Designing a nanobody against a Bifidobacterium Gp53 family protein

How does a binder grip a surface that is both oily and charged? This site on a Gp53 family protein from Bifidobacterium mixes hydrophobic side chains with acids and bases across helices and loops. Covering the hydrophobic groups is generally favourable, but stripping water from a charge is costly unless a partner replaces it.

Target: MRIELTVDVPPAHWVTENGPHGSHWALSRKRRALKELGYLRCLNGARGVHMAKAHVTAYVQYPSNNRADPTNAGPTAKPIIDGFTWAGLWLDDDSAHVLGPDFRREQGTTGVKGLHRIRFVVEDASAVAVGREA

Starting nanobody: EVQLVESGGGLVQAGGSLRLSCAASGFSIRFSILTWYRQAPGKEREWVAAINQVLYTNYADSVKGRFTISRDNSKNTVYLQMNSLKPEDTAVYYCNVKKFSLTEDDEIYWGQGTQVTVSS

Backbone model:
């Protein structure tokens, strides 16, 4: 079983590495908004879907043709995935139930200034059993 | 104040049954993942079973088919029904709650444990 959950991330919610002067409550508000986005997206795109074990690939699309490493999306993707956990896509988002996310760069730009897009490809990994390499 | 209180442990002969309870107070378990762990003397704490907010469950291989986790949100309580008990099930059993929060980071709470002793 394979599903795709695509989340548009406005510039206000994109988490960047802040210096030591970053606001704690501002970062907390971004994480909260991202959790809600993930939760609602999962309910709208995968309601009632449950995977005993899943592999997640995150294809990150940037607003520009910059050379950003897609692993820089990690702080943004993590709360979105927490939202999938809240929606019940898997039992918990620990390493026993969720593999990844693996980050890849999506081709092209989002075409909208400041807007990032993450396409989460979620594949059932419960059949990846003893004696197979993942 | 948040509290988790385990109960239902005791001494039982091999092949017997026990039902553990973990009663939560100070918050609702409705939006939580509920997990039982156990720790035998001189061993690492071991994950046993979990149930999430939409009633999906998973079990350690060593207890699958013998133990059943359940929850009753109206009583704010999680249960572990333990059947066909073996001496190797002897341990202190701990309740763990991962509480979801949209306004805060998720919070993890532990109970103080209940002793289960299985005699041969």
């Amino acid at each position: 079983m394979r599903i795709e959950l695509t989340v548009d991330v406005p510039p206000a919610h994109w988490v960047t590495e802040n210096g030591p002067h970053g606001s704690h409550w501002a970062l907390s508000r971004k994480r909260r908004a991202l959790k809600e986005l993930g939760y609602l997206r999962c309910l709208n795109g995968a309601r009632g879907v449950h995977m005993a074990k899943a592999h997640v690939t995150a294809y990150v699309q940037y607003p520009s043709n910059n050379r950003a490493d897609p692993t820089n999306a990690g702080p943004t993707a993590k709360p979105i995935i927490d939202g999938f956990t809240w929606a019940g896509l898997w039992l918990d988002d620990d390493s026993a139930h969720v593999l990844g996310p693996d980050f890849r760069r999506e081709q092209g730009t989002t075409g909208v200034k400041g807007l990032h897009r993450i396409r989460f490809v979620v594949e059932d990994a419960s059949a990846v059993a003893v004696g197979r390499e993942a | 104040e948040v509290q988790l209180v385990e109960s239902g442990g005791g001494l039982v002969q091999a092949g017997g049954s026990l039902r553990l309870s973990c009663a939560a107070s100070g918050f609702s378990i409705r939006f939580s993942i509920l997990t039982w762990y156990r720790q035998a003397p001189g061993k690492e704490r071991e994950w046993v079973a979990a149930i999430n907010q939409v009633l999906y469950t998973n079990y350690a291989d060593s207890v699958k088919g013998r133990f059943t986790i359940s929850r009753d949100n109206s009583k704010n309580t999680v249960y572990l029904q333990m059947n066909s008990l073996k001496p190797e099930d002897t341990a202190v059993y701990y309740c763990n709650v991962k509480k979801f929060s949209l306004t805060e980071d998720d919070e993890i709470y532990w109970g103080q444990g209940t002793q289960v002793t299985v005699s041969s």

All structures and outcomes here are computed, not measured, with each effect drawn from a comparison of predicted interfaces. Numbering runs sequentially along each chain and follows no antibody scheme. Every substitution is made in the parent, meaning the best binder so far.

1. I33->V + Y56->D + L102->D alters all three binding loops, or CDRs. Binder I33 rests against target D92, Y56 against target H50, and L102 against target E36 and W86. What is the consequence for binding?

Result: Predicted binding is reduced, and the parent stays. The mutant cannot be placed reliably on the target. Lost packing and a new acid near target E36 are plausible causes, but their effects cannot be separated.

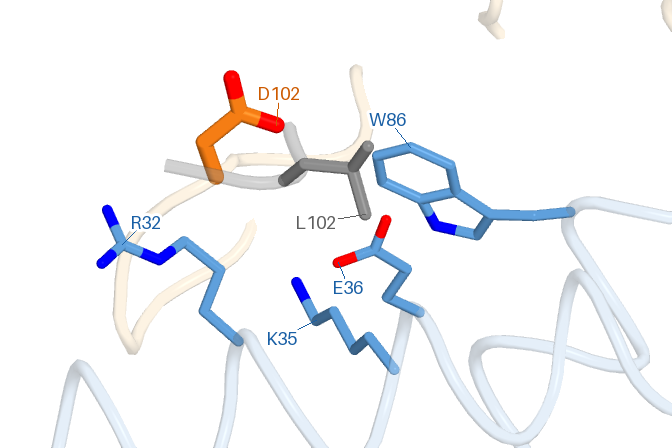
L102->D is overlaid on the parent's pose near target R32, K35, E36 and W86, with the old side chain gray, the new one orange and target residues blue. Here and below, any dashes link polar atoms that lie close in one sampled model; the text goes by what most predictions agree on, which may be fewer bonds.

2. K98->H + S101->F + D106->M changes CDR3. Binder K98 forms salt bridges with target D92 and D93, and the S101 backbone hydrogen-bonds to target K35. Binder D106 pairs with that same lysine while lying near the like-charged target D82. How is the favourability of binding affected?

Result: It is predicted to go down, so the parent is kept. No dependable pose emerges, perhaps because salt bridges to two parts of the site are removed together.

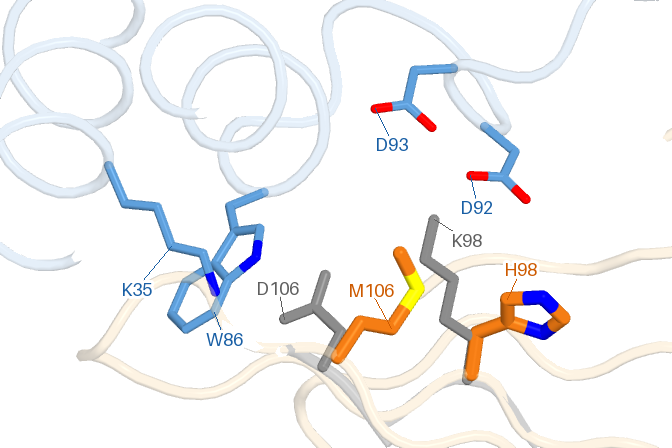
K98->H + D106->M is overlaid on the parent's pose near target K35, W86, D92 and D93.

3. A50->K + V54->F lies in CDR2, where binder A50 sits against target L91 and V54 only grazes target G88. Could this cost the binder some grip?

Result: No, the predicted grip tightens greatly, and this mutant becomes the parent. K50 lies along target L91, D92 and H97 and forms salt bridges with D92 and D94. F54 covers target A87 and G88. Charge pairing and fuller packing probably outweigh the hydrogen bond lost between binder N52 and the target W90 backbone.

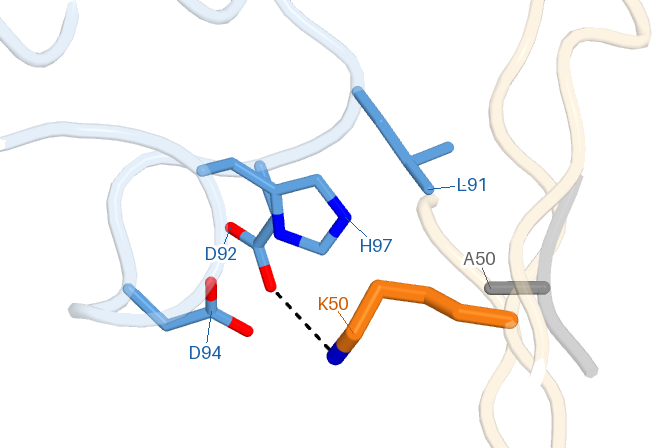
A50->K is shown with target L91, D92, D94 and H97.

4. Q53->R + T57->N + N58->D also changes CDR2. Binder Q53 hydrogen-bonds to the target backbone at T85 and W86, T57 brushes target L91, and N58 hydrogen-bonds to target H97. Is the binder likely to become stickier?

Result: Yes, it is predicted to be stickier, and all three substitutions carry forward. R53 hydrogen-bonds to target Y39 and the W86 backbone, while N57 remains peripheral. D58 keeps the bond to target H97 and adds packing against it. Either R53 or D58 could explain the gain, but neither is tested alone.

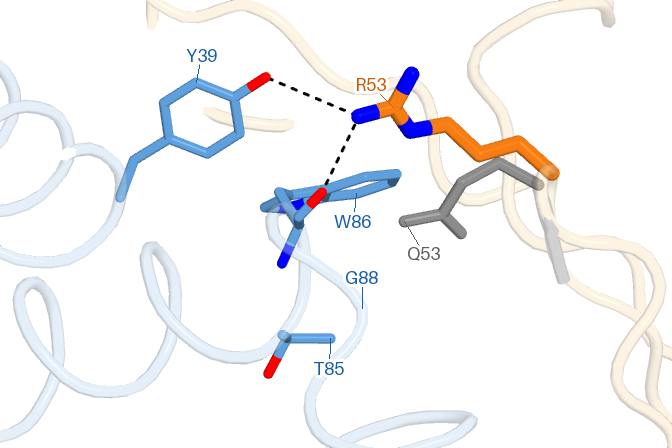
Q53->R is shown with target Y39, T85, W86 and G88.

5. Binder N52 leans on target L91, and binder D58 bonds to and rests against target H97. If I introduce N52->Y + D58->E, does binding go down?

Result: Yes, predicted binding drops sharply, and the parent stays. The mutant's placement is uncertain. Both side chains grow, so crowding is a possible cause.

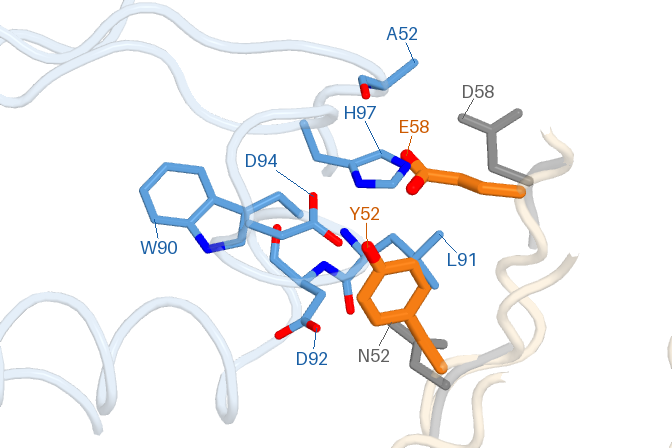
N52->Y + D58->E is overlaid on the parent's pose near target W90, L91, D92, D94 and H97.

6. F100->Y adds a hydroxyl to a CDR3 ring that lies against target W86. In which direction does it push binding?

Result: Predicted binding stays about where it is, and the parent keeps F100. Y100 contacts target T85 as well as W86, but binder I33 and D106 lose their packing against W86. These changes may roughly cancel.

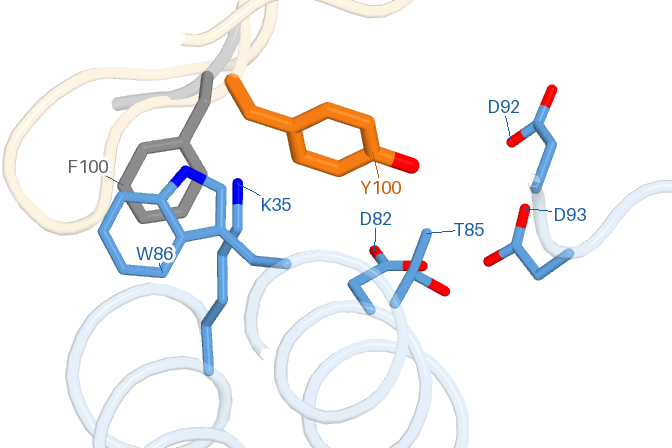
F100->Y is shown with target K35, D82, T85, W86, D92 and D93.

7. N52->S + D105->Y replaces a CDR2 asparagine packed against target L91 and a CDR3 aspartate salt-bridged to target R31. What does this mean for binding?

Result: Predicted binding is greatly reduced, and the parent stands. S52 scarcely reaches target L91, and Y105 offers target R31 a hydrogen bond in place of the charge pair. Either loss may be responsible, and a new contact between binder E104 and target S28 does not appear to compensate.

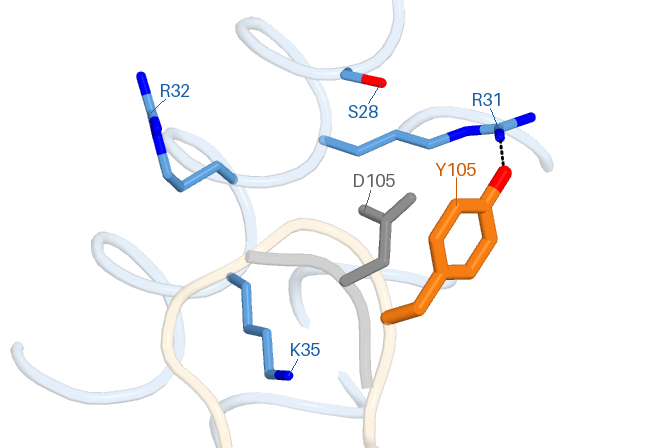
D105->Y is shown with target S28, R31, R32 and K35.

8. K50->V replaces the lysine that lies along target L91, D92 and H97 and pairs with target D92 and D94. What happens to the favourability of binding?

Result: It falls steeply in the prediction, so K50 is retained. V50 makes only glancing contact with target L91 and H97. This lone substitution shows that lysine matters here, probably for both its reach and its charge, which alanine also lacks.

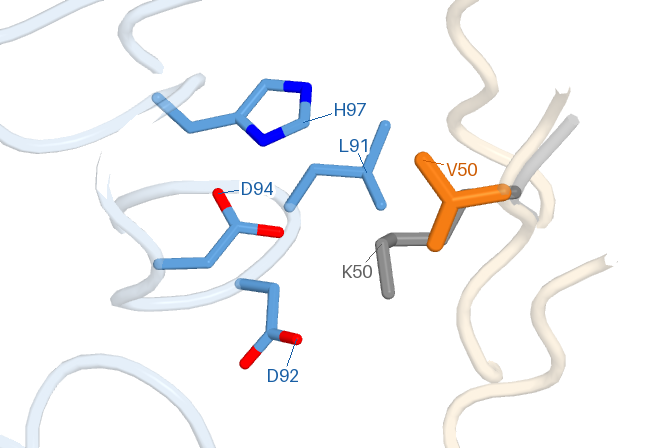
K50->V is shown with target L91, D92, D94 and H97.

9. F100->L exchanges the ring resting on target W86 for a smaller, branched side chain. Could it loosen the binder's hold?

Result: No, the modelled hold tightens, making this the new parent. L100 still contacts target W86, which gains packing from binder F31 and R53 and loses it from binder I33 and D106. Binder L102 also gains contact with target K35. Leucine may let its neighbours settle better than either phenylalanine or tyrosine does.

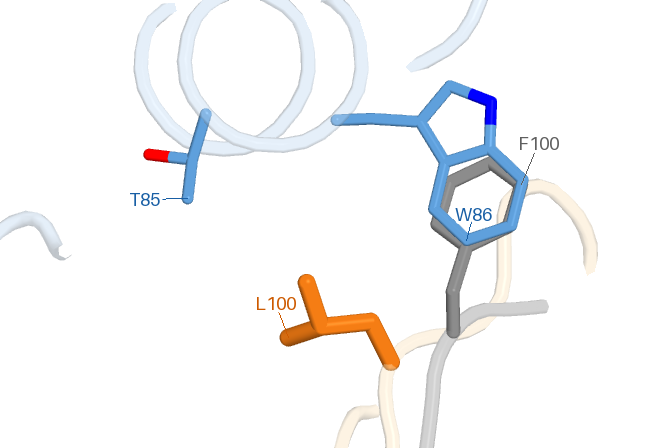
F100->L is shown with target T85 and W86.

10. Y56->N puts a small amide in place of the CDR2 ring that leans on target H50. Is a stickier binder likely?

Result: No, predicted binding is essentially unchanged, and Y56 stays. N56 both touches and hydrogen-bonds to target H50, which may make up for the missing ring.

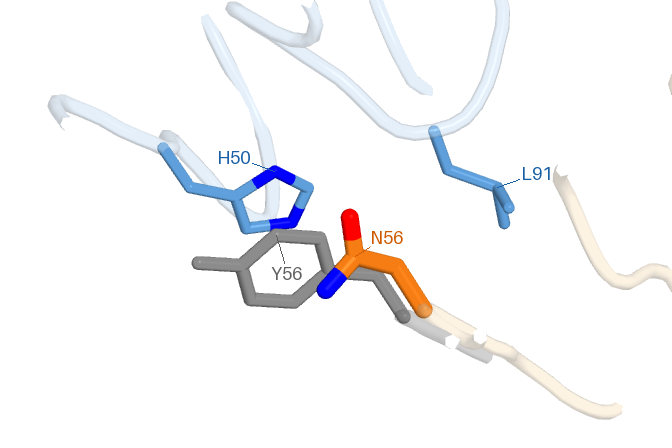
Y56->N is shown with target H50 and L91.

11. Binder I33 contacts target D92, R53 lies against target W86 and bonds to its backbone, and T103 skims target R32. If I introduce I33->K + R53->V + T103->W, does binding fall?

Result: Yes, computed binding falls a long way, and the parent is kept. With no trustworthy pose, the cause is unclear, although valine cannot supply arginine's side-chain hydrogen bond.

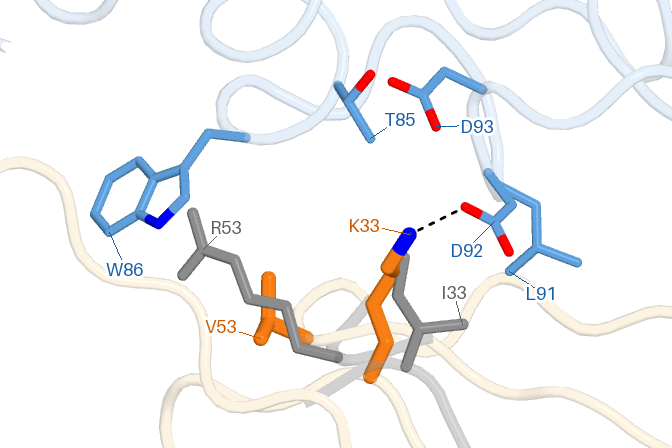
I33->K + R53->V is shown with target T85, W86, L91, D92 and D93.

12. F31->N replaces a CDR1 ring touching target W86 with a polar side chain. Which way does binding move?

Result: It hardly moves in the prediction, and the parent retains F31. N31 still rests against target W86, suggesting that this contact does not require an aromatic ring.

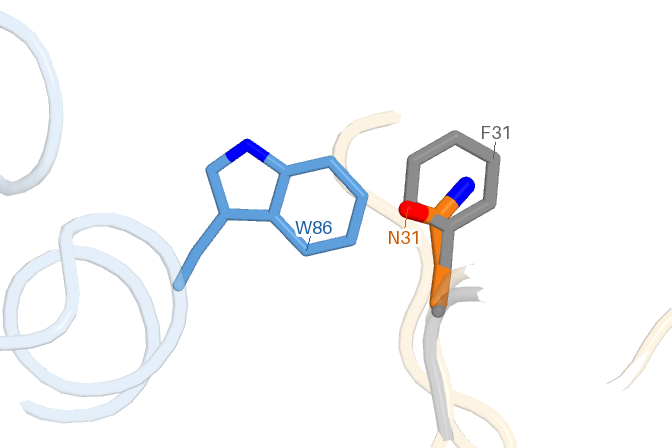
F31->N is shown with target W86.

13. N57->M + D58->P + L100->V spans CDR2 and CDR3. Binder N57 grazes target L91, D58 touches and hydrogen-bonds to target H97, and L100 sits against target W86. How does binding fare?

Result: It is predicted to be much weaker, so the parent stays. No reliable arrangement is found. Proline removes the hydrogen-bonding side chain and may distort the backbone, while valine may be too short to meet target W86 well.

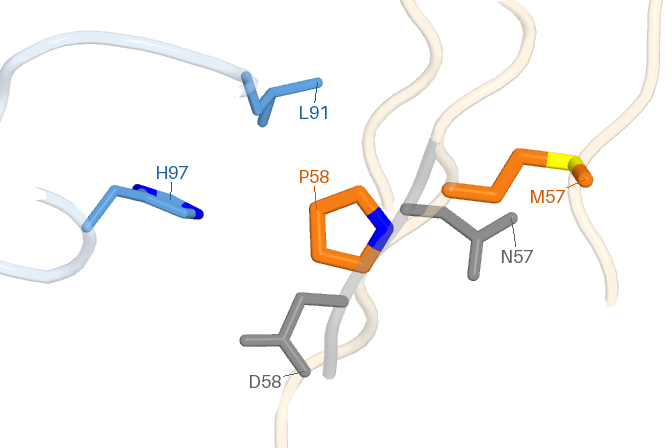
N57->M + D58->P is shown with target L91 and H97.

14. K50->N + R53->V + E104->W replaces three charged residues. Binder K50 pairs with target D92 and D94 and contacts L91 and H97. R53 meets target W86 and its backbone, and the E104 backbone hydrogen-bonds to target K35. How does the favourability of binding respond?

Result: It is computed to drop substantially, and the parent is unchanged. The pose is unresolved. Losing K50 is a likely contributor given mutant 8, though the other substitutions may add to the cost.

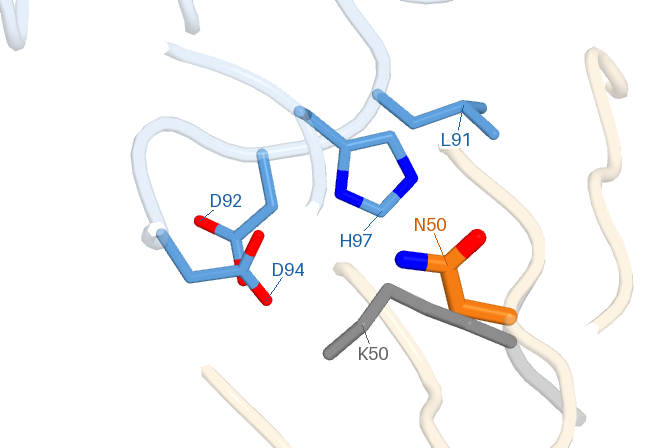
K50->N is shown with target L91, D92, D94 and H97.

15. Binder N52 and R53 rest against target L91 and W86 respectively, each also bonding to its partner's backbone, while binder T103 brushes target R32. Could N52->Y + R53->K + T103->I cost some grip?

Result: Yes, the predicted grip loosens greatly, and the parent stays. The mutant has no convincing placement despite keeping a positive charge at position 53. Tyrosine may crowd the target loop, as suspected in mutant 5, but it is not tested alone.

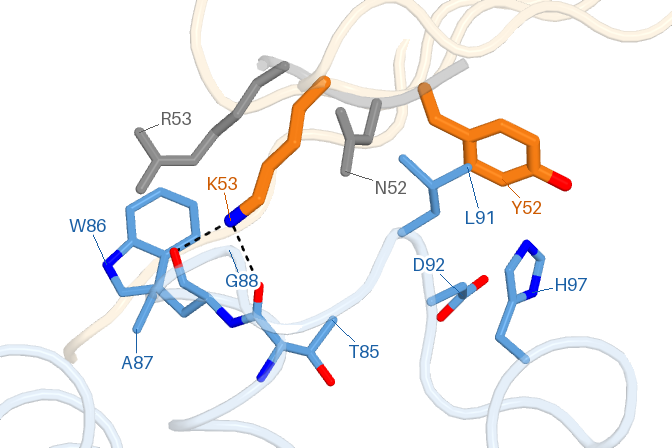
N52->Y + R53->K is shown with target T85, W86, A87, G88, L91, D92 and H97.

The best design overall is mutant 9, which carries A50->K + Q53->R + V54->F + T57->N + N58->D + F100->L. It is predicted to bind far better than the starting nanobody, and its interface is modelled with confidence.

Final nanobody: EVQLVESGGGLVQAGGSLRLSCAASGFSIRFSILTWYRQAPGKEREWVAKINRFLYNDYADSVKGRFTISRDNSKNTVYLQMNSLKPEDTAVYYCNVKKLSLTEDDEIYWGQGTQVTVSS

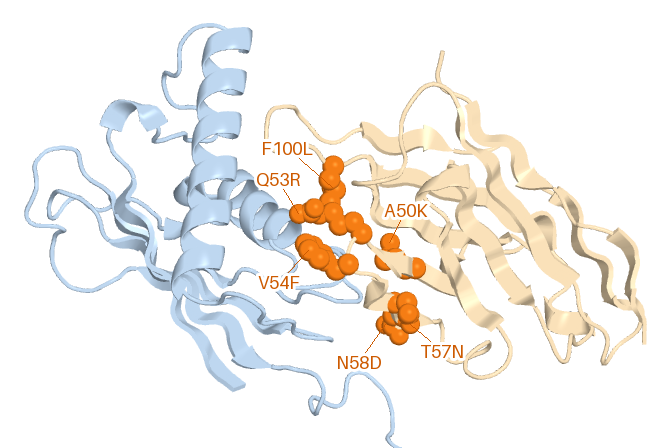
The final complex is shown with the target pale blue, the binder pale orange and the side chains that differ from the start as orange spheres.

What does this target want from a binder? At the target's acidic loop, the predictions favour long, positive side chains: binder K50 pairs with target D92 and D94, and binder K98 with target D92 and D93. Only K50 is supported by a lone substitution. Around target W86 they favour hydrophobic packing, with leucine preferred over phenylalanine or tyrosine at binder position 100, and binder L102 alongside. Binder F54 covers neighbouring target A87 and G88.

The favoured design also has hydrogen bonds from binder N52 and R53 to the target backbone and from binder D58 to target H97, while CDR3 engages target K35 through its backbone and the acid D106. Binder positions 31 and 56 each accept asparagine with little predicted change. The predictions argue against a short, uncharged residue at binder position 50. Less certainly, because the evidence comes from combined substitutions, they also discourage replacing binder N52, R53 or D58, removing the CDR3 salt bridges, or placing an acid beside target E36.